Nanobody design against an RNA polymerase sigma factor 70 region 4 type 2 domain-containing protein

Target sequence (possibly one domain of the protein): MDNCRLQARDWLSRSTRKEFEAIIQEAKLTPRQMEIIELKFIHDLKNYQIAMRIDTSVQTVERDLRQAYNSVKRVLKAVT

Starting nanobody, numbered sequentially along the chain: EVQLVESGGGVVQPGGSLRLSCAASGFSLIFGAVYWYRQAAGIERELIARISTGGRTKYVDSVKGRFTISRDNSENTMYLQMNSLRAEDTGLYYCAKEDYGRGGPPTLIWGQGTLVTVSS

The predicted pose of the binder on its target:
Amino acid sequence: MDNCRLQARDWLSRSTRKEFEAIIQEAKLTPRQMEIIELKFIHDLKNYQIAMRIDTSVQTVERDLRQAYNSVKRVLKAVT
Amino acid sequence: EVQLVESGGGVVQPGGSLRLSCAASGFSLIFGAVYWYRQAAGIERELIARISTGGRTKYVDSVKGRFTISRDNSENTMYLQMNSLRAEDTGLYYCAKEDYGRGGPPTLIWGQGTLVTVSS
Repeated sequence: MDNCRLQARDWLSRSTRKEFEAIIQEAKLTPRQMEIIELKFIHDLKNYQIAMRIDTSVQTVERDLRQAYNSVKRVLKAVT
Repeated sequence: EVQLVESGGGVVQPGGSLRLSCAASGFSLIFGAVYWYRQAAGIERELIARISTGGRTKYVDSVKGRFTISRDNSENTMYLQMNSLRAEDTGLYYCAKEDYGRGGPPTLIWGQGTLVTVSS
């Protein structure tokens, strides 16, 4: 995971509910990416648990997380 | 103040259709599963439809193929489209939404209900 994705992940973990929702809404994630982000950061599930919950592979969850982190990074750079 | 307000209930003939709305105020529908429940007289409130954050739906058998749950996060509203209504669909219809706090378990926010009467 590159440095930019680590920054987005850390930011999402530390943000308030309002900050979290605002940034995610601006990131324009797909519905599946939205659910993965919810399960990971709100419900604190591990990637394999997320994959089981939404009936997909861990590899798909990991790819969607990478794409979501890149989208969040883009939004965070635009507001800071 | 957080609030869910149902609307769209009324009197309809068998075979007819209604669209129920559930508008959220004071909070966002962007995350959390959304539910429709119904309660007929003398019966416990029952879950009839669920939609996840990602749009995955689940229905009880008695409404499958007739009811469609949906959400519109940009309007902060969710819907229940009810087609091919039957007398046994008569009841009080409630929406409910998972609410979460960062660092706490989810709870449910409930609406006050809208009455649907299916009568000839």

All structures and the effects of all sequence changes were computed by a predictive model, not measured.

1. The first variant combined F31Y and T53F. Binder Phe31 in CDR1 lay against target Phe20, Ile24, Met34 and their neighbors, while binder Thr53 in CDR2 hydrogen-bonded to target Glu38. The variant ranked far lower than the starting design, which remained the current lead. It could not be placed reliably, perhaps because the larger side chains crowded the interface.

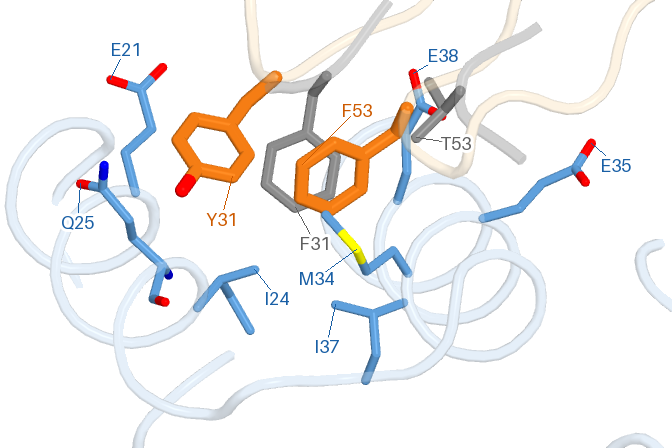
F31Y and T53F near target Ile24, Met34 and Glu38, with old side chains gray, new ones orange and target residues blue. Each close-up shows one of several predicted models, with close polar atoms joined by dashes; a bond that most other predictions lack is treated as absent in the text.

2. S52T and G55L both lay in CDR2, where Ser52 hydrogen-bonded to target Glu35 and Gly55 only grazed it. Predicted binding was greatly improved, and this variant became the current lead. Thr52 kept the bond and Leu55 reached target Pro31, although binder Thr53 lost some packing against target Glu38. The added nonpolar contact was a plausible cause, but neither replacement was tested alone.

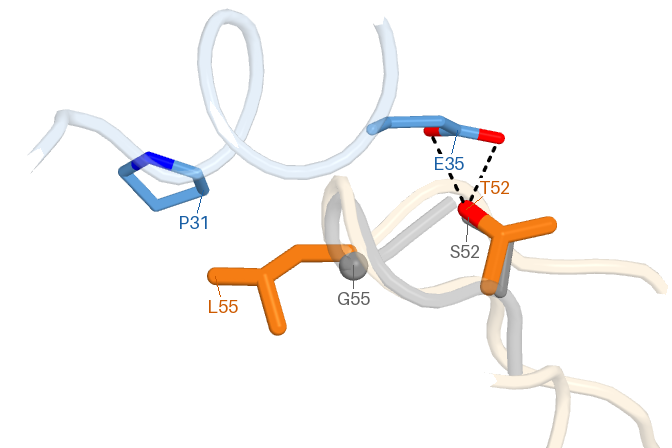
S52T and G55L with target Pro31 and Glu35.

3. F31N and Y100N replaced two binder aromatics. Phe31 covered the patch around target Phe20, and Tyr100 in CDR3 rested on target Ile42 and His43, with a backbone hydrogen bond to target Arg17. The pair scored far below the current lead. No dependable complex emerged, probably because small, polar asparagines could not cover these surfaces.

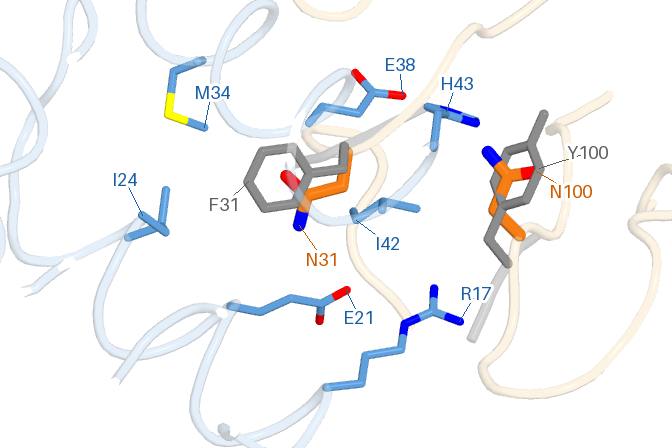
F31N and Y100N laid onto the earlier design's pose, near target Arg17, Met34, Ile42 and His43.

4. Next came F31L and G54S. Binder Phe31 reached target Phe20, Glu21, Ile24, Met34, Glu38 and Ile42, and the backbone of binder Gly54 bonded to target Glu35. The combination was computed to be unfavorable. Ser54 added a hydrogen bond to Glu35, but Leu31 retained only Phe20 and Met34, and binder Gly32 lost its bond to target Glu38. The CDR1 losses may have outweighed the gain.

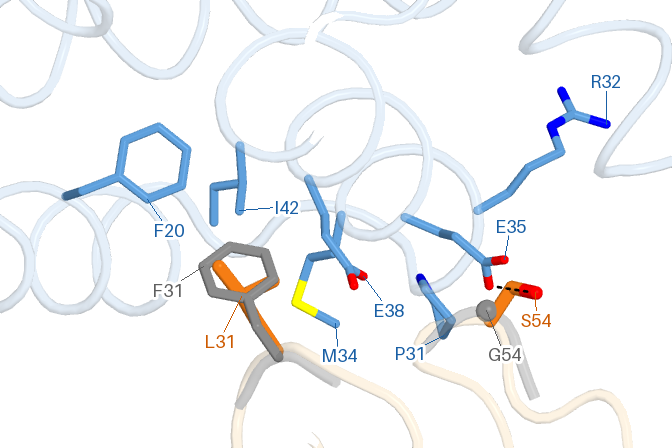
F31L and G54S beside target Phe20, Met34, Glu35 and Glu38.

5. F31L was then paired with G32Q. Binder Phe31 occupied the patch around target Phe20, and the adjacent Gly32 backbone hydrogen-bonded to target Glu38. Predicted binding was sharply reduced. The model found no trustworthy placement, possibly because so close a backbone approach left no room for glutamine.

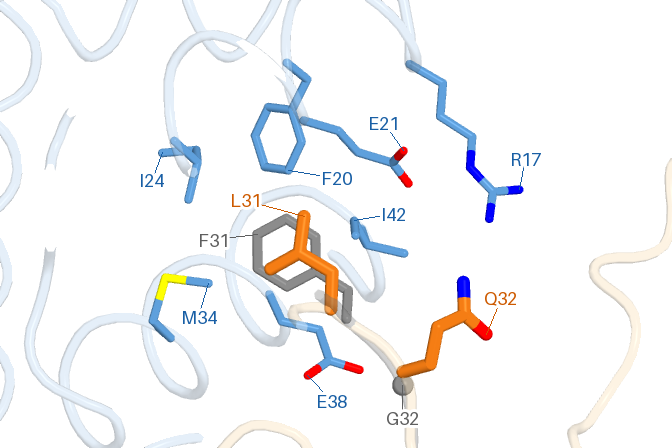
F31L and G32Q superimposed on the earlier design's pose, with target Phe20, Met34 and Glu38.

6. Another variant joined F31L to G101F. Binder Phe31 made broad contact around target Phe20, whereas Gly101 in CDR3 scarcely met target Arg17. This variant ranked higher and became the current lead, carrying S52T and G55L with it. Leu31 touched only Phe20, but Phe101 spread across target Thr16, Arg17, Phe20 and Ile42. Binder Lys97 was no longer near the like-charged Arg17, while binder Tyr100 lost its backbone bond to that residue. The new ring probably made up for the smaller side chain at position 31.

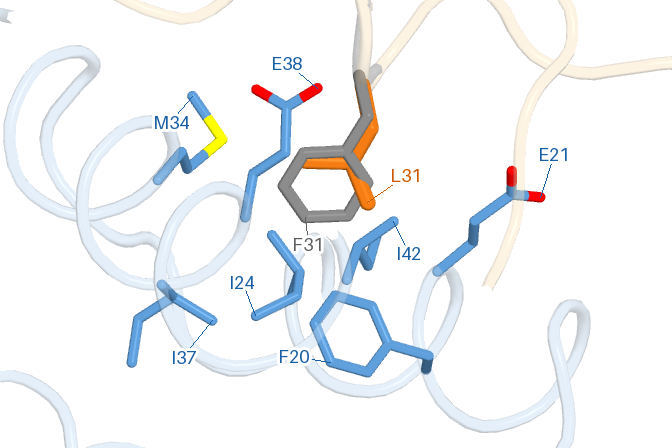
F31L among target Phe20, Ile24, Met34 and Ile42.

7. G32K and T53R put positive charges at two binder positions that hydrogen-bonded to target Glu38. Together they were expected to hurt badly. No reliable arrangement was predicted, which suggested that charge complementarity could not compensate for long side chains at closely fitted positions.

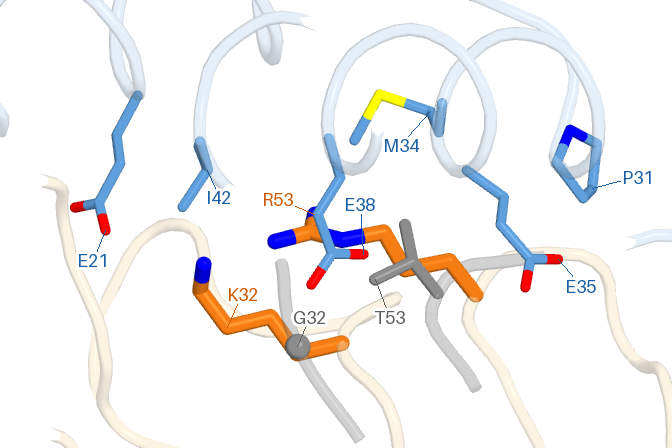
G32K and T53R near target Glu21, Glu35 and Glu38.

8. S28K and R102T changed CDR1 and CDR3. Ser28 only brushed target Glu21, while Arg102 hydrogen-bonded to the target backbone at Leu12, Ser13, Ser15 and Phe41. The variant scored below the current lead. Lys28 stayed peripheral, Thr102 made no consistent contact, and binder Asp99 lost its salt bridge to target Arg17. Threonine was probably too short to replace the arginine's bonds.

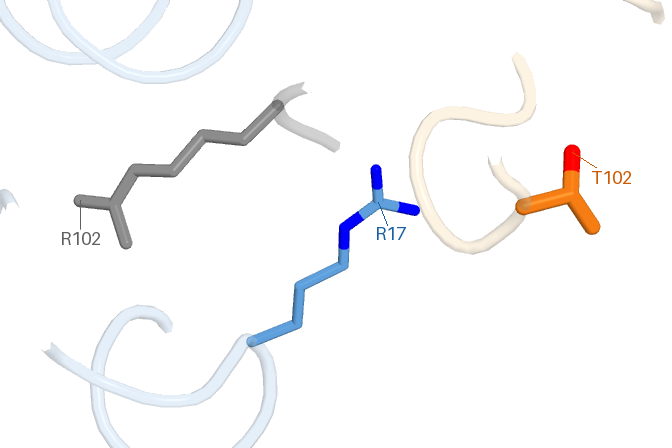
R102T and target Arg17, with the old binder laid onto the new pose.

9. I30E was combined with T53Y. Binder Ile30 leaned on target Glu21, Gln25 and Met34, and binder Thr53 touched target Met34 and Glu35 while bonding to Glu38. The result ranked far lower. Glu30 hardly reached the target, and Tyr53 met target Pro31 and Met34 without the Glu38 bond. Lost packing, the missing bond and an acid placed near Glu21 could all have contributed.

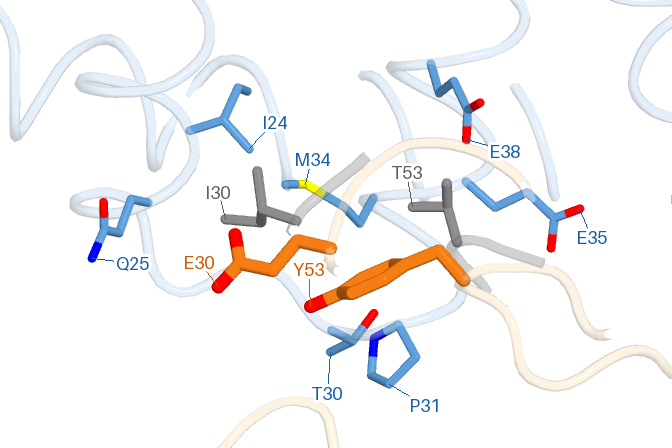
I30E and T53Y with target Gln25, Pro31, Met34 and Glu38.

10. T53Y and G54F placed neighboring aromatics in CDR2, where Thr53 bonded to target Glu38 and the Gly54 backbone to target Glu35. This was computed to be strongly unfavorable. The binder's position became uncertain, plausibly because two rings could not fit where the loop met the target helix.

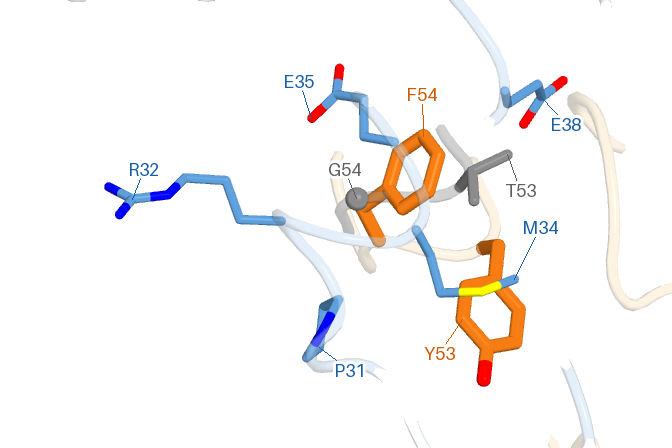
T53Y and G54F beside target Pro31, Glu35 and Glu38.

11. T52H and D99W replaced a hydrogen-bond partner of target Glu35 and the salt-bridge partner of target Arg17, respectively. Predicted binding was reduced. His52 made only marginal contact with Glu35, and Trp99 lay against Arg17 without pairing its charge. Binder Leu31 gained contacts, but these apparently did not offset the polar losses.

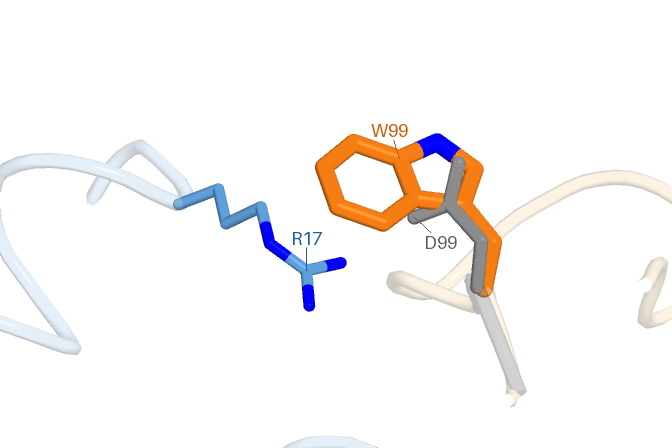
D99W next to target Arg17.

12. T53V and R56N altered CDR2. Thr53 hydrogen-bonded to target Glu38, while Arg56 formed a salt bridge with target Glu35 and touched target Ile54. The variant scored far below the current lead. Val53 still packed against the helix but had no hydroxyl to offer Glu38, and Asn56 made only a hydrogen bond to Glu35. Since valine resembles threonine in shape, lost polar chemistry across the two positions seemed likelier than crowding.

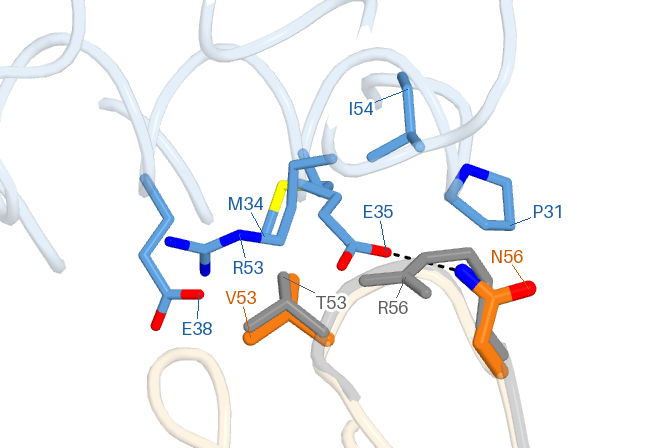
T53V and R56N with target Glu35, Glu38 and Ile54.

13. T52S and F101G restored two starting residues. Binder Thr52 bonded to target Glu35, and binder Phe101 covered target Thr16, Arg17, Phe20 and Ile42. The reversion was expected to hurt. Ser52 kept the bond, but Gly101 had no lasting contact, binder Arg102 lost its bonds to target Ser15 and Phe41, and binder Lys97 again sat near Arg17. This pointed to the missing ring, which may also have helped position CDR3.

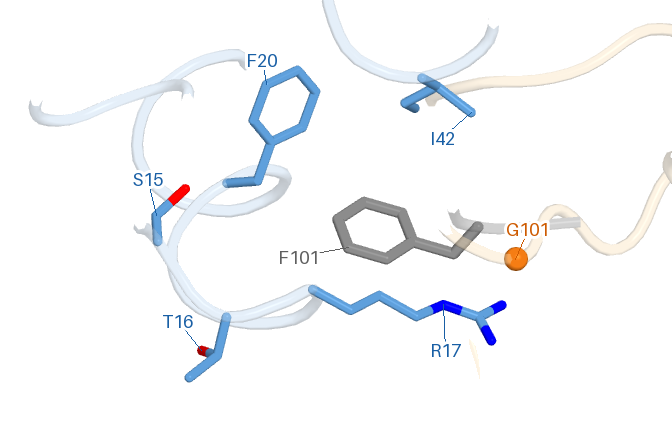
F101G near target Thr16, Arg17, Phe20 and Ile42.

14. R56Y and F101Y introduced two tyrosines. Binder Arg56 had paired with target Glu35, and binder Phe101 had lain against target Phe20 and nearby residues. This variant ranked lower. Tyr56 touched target Glu35 and Ile54 without a salt bridge, and Tyr101 kept the ring's other contacts but lost Phe20. Either loss could have explained the decline.

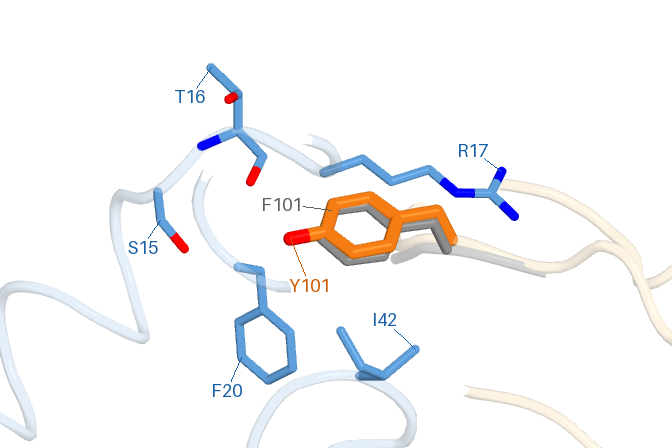
F101Y with target Thr16, Arg17, Phe20 and Ile42.

15. L31R accompanied R56Y. Binder Leu31 rested on target Phe20, and binder Arg56 engaged target Glu35 and Ile54. Predicted binding was greatly reduced. Arg31 formed salt bridges with target Glu21 and Glu38 but approached the like-charged target Arg17, and binder Gly32 lost its Glu38 bond. Tyr56 again lacked a salt bridge. A charge in the partly nonpolar patch around Phe20 may have cost more than its new pairings returned.

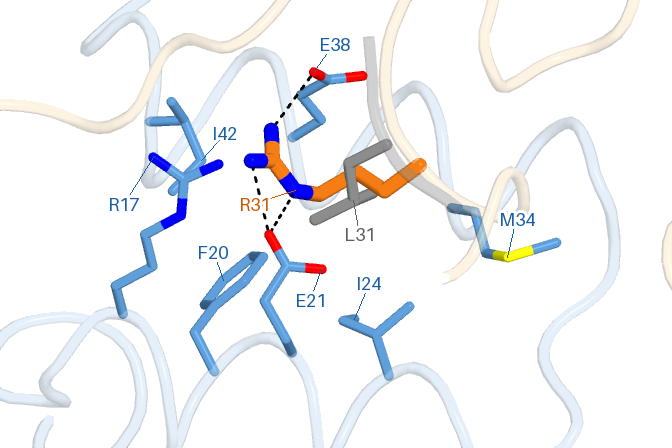
L31R among target Arg17, Phe20, Glu21 and Glu38.

16. R56K and Y100F were conservative replacements. Binder Arg56 formed the salt bridge to target Glu35, and binder Tyr100 lay on target Ile42 and His43. The pair was computed to be unfavorable. Phe100 preserved both contacts, whereas Lys56 gave up Glu35 and bonded to the backbone of target Ile54. The lost bridge was the likelier cause, suggesting that arginine's shape mattered as well as its charge.

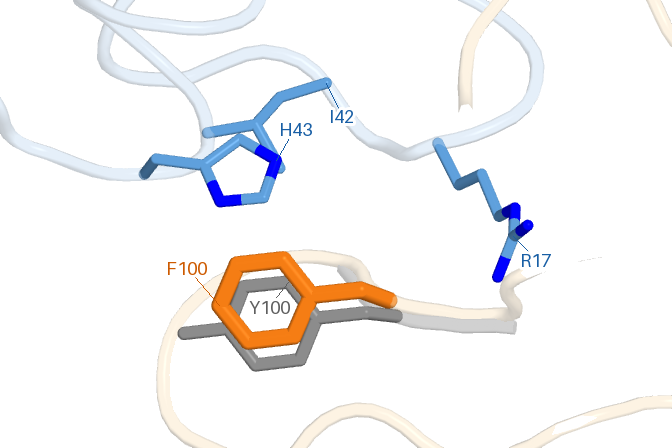
Y100F beside target Arg17, Ile42 and His43.

17. G54M and L55F enlarged two CDR2 residues. The Gly54 backbone bonded to target Glu35, and Leu55 sat against target Pro31. The variant ranked far lower. Met54 kept the bond and reached target Pro31, Arg32 and Ile54, while Phe55 nearly lost Pro31. Methionine may have displaced its neighbor, but the contacts did not explain so large a drop.

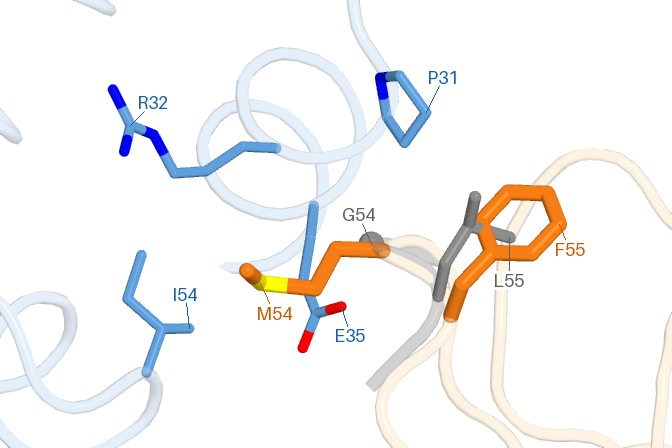
G54M and L55F with target Pro31, Arg32, Glu35 and Ile54.

The best design was variant 6, carrying F31L, S52T, G55L and G101F. It ranked far higher than the starting nanobody, and its interface was predicted with confidence.

Final sequence: EVQLVESGGGVVQPGGSLRLSCAASGFSLILGAVYWYRQAAGIERELIARITTGLRTKYVDSVKGRFTISRDNSENTMYLQMNSLRAEDTGLYYCAKEDYFRGGPPTLIWGQGTLVTVSS

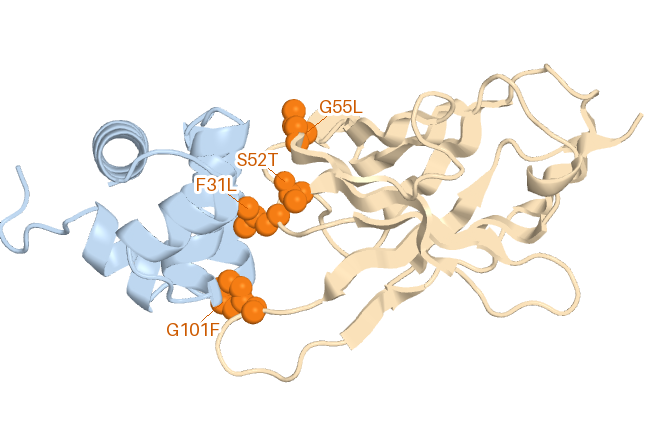
The whole final complex, with the target pale blue, the binder pale orange and side chains that differ from the start as orange spheres.

The predictions favored a binder that combined hydrogen bonds to target Glu35 and Glu38 with nonpolar cover over target Phe20, Pro31 and Ile42. Because replacements came in pairs, preferences at single positions remained inferences. In CDR2, the favored set was small hydroxyl-bearing residues at 52 and 53, glycine at 54, leucine at 55 and a salt-bridging arginine at 56. In CDR1, it was nonpolar side chains at 30 and 31 followed by glycine at 32. In CDR3, it was Asp99 opposite target Arg17, aromatic rings at 100 and 101 (phenylalanine at the latter), and Arg102 reaching the target backbone.

The predictions disfavored variants with added bulk at binder positions 32, 53 or 54, polar or charged residues at 30 or 31, or the loss of Arg56, Asp99 or Arg102. Every variant that replaced binder Thr53 ranked far lower, and none that added positive charge near the target's glutamates ranked higher.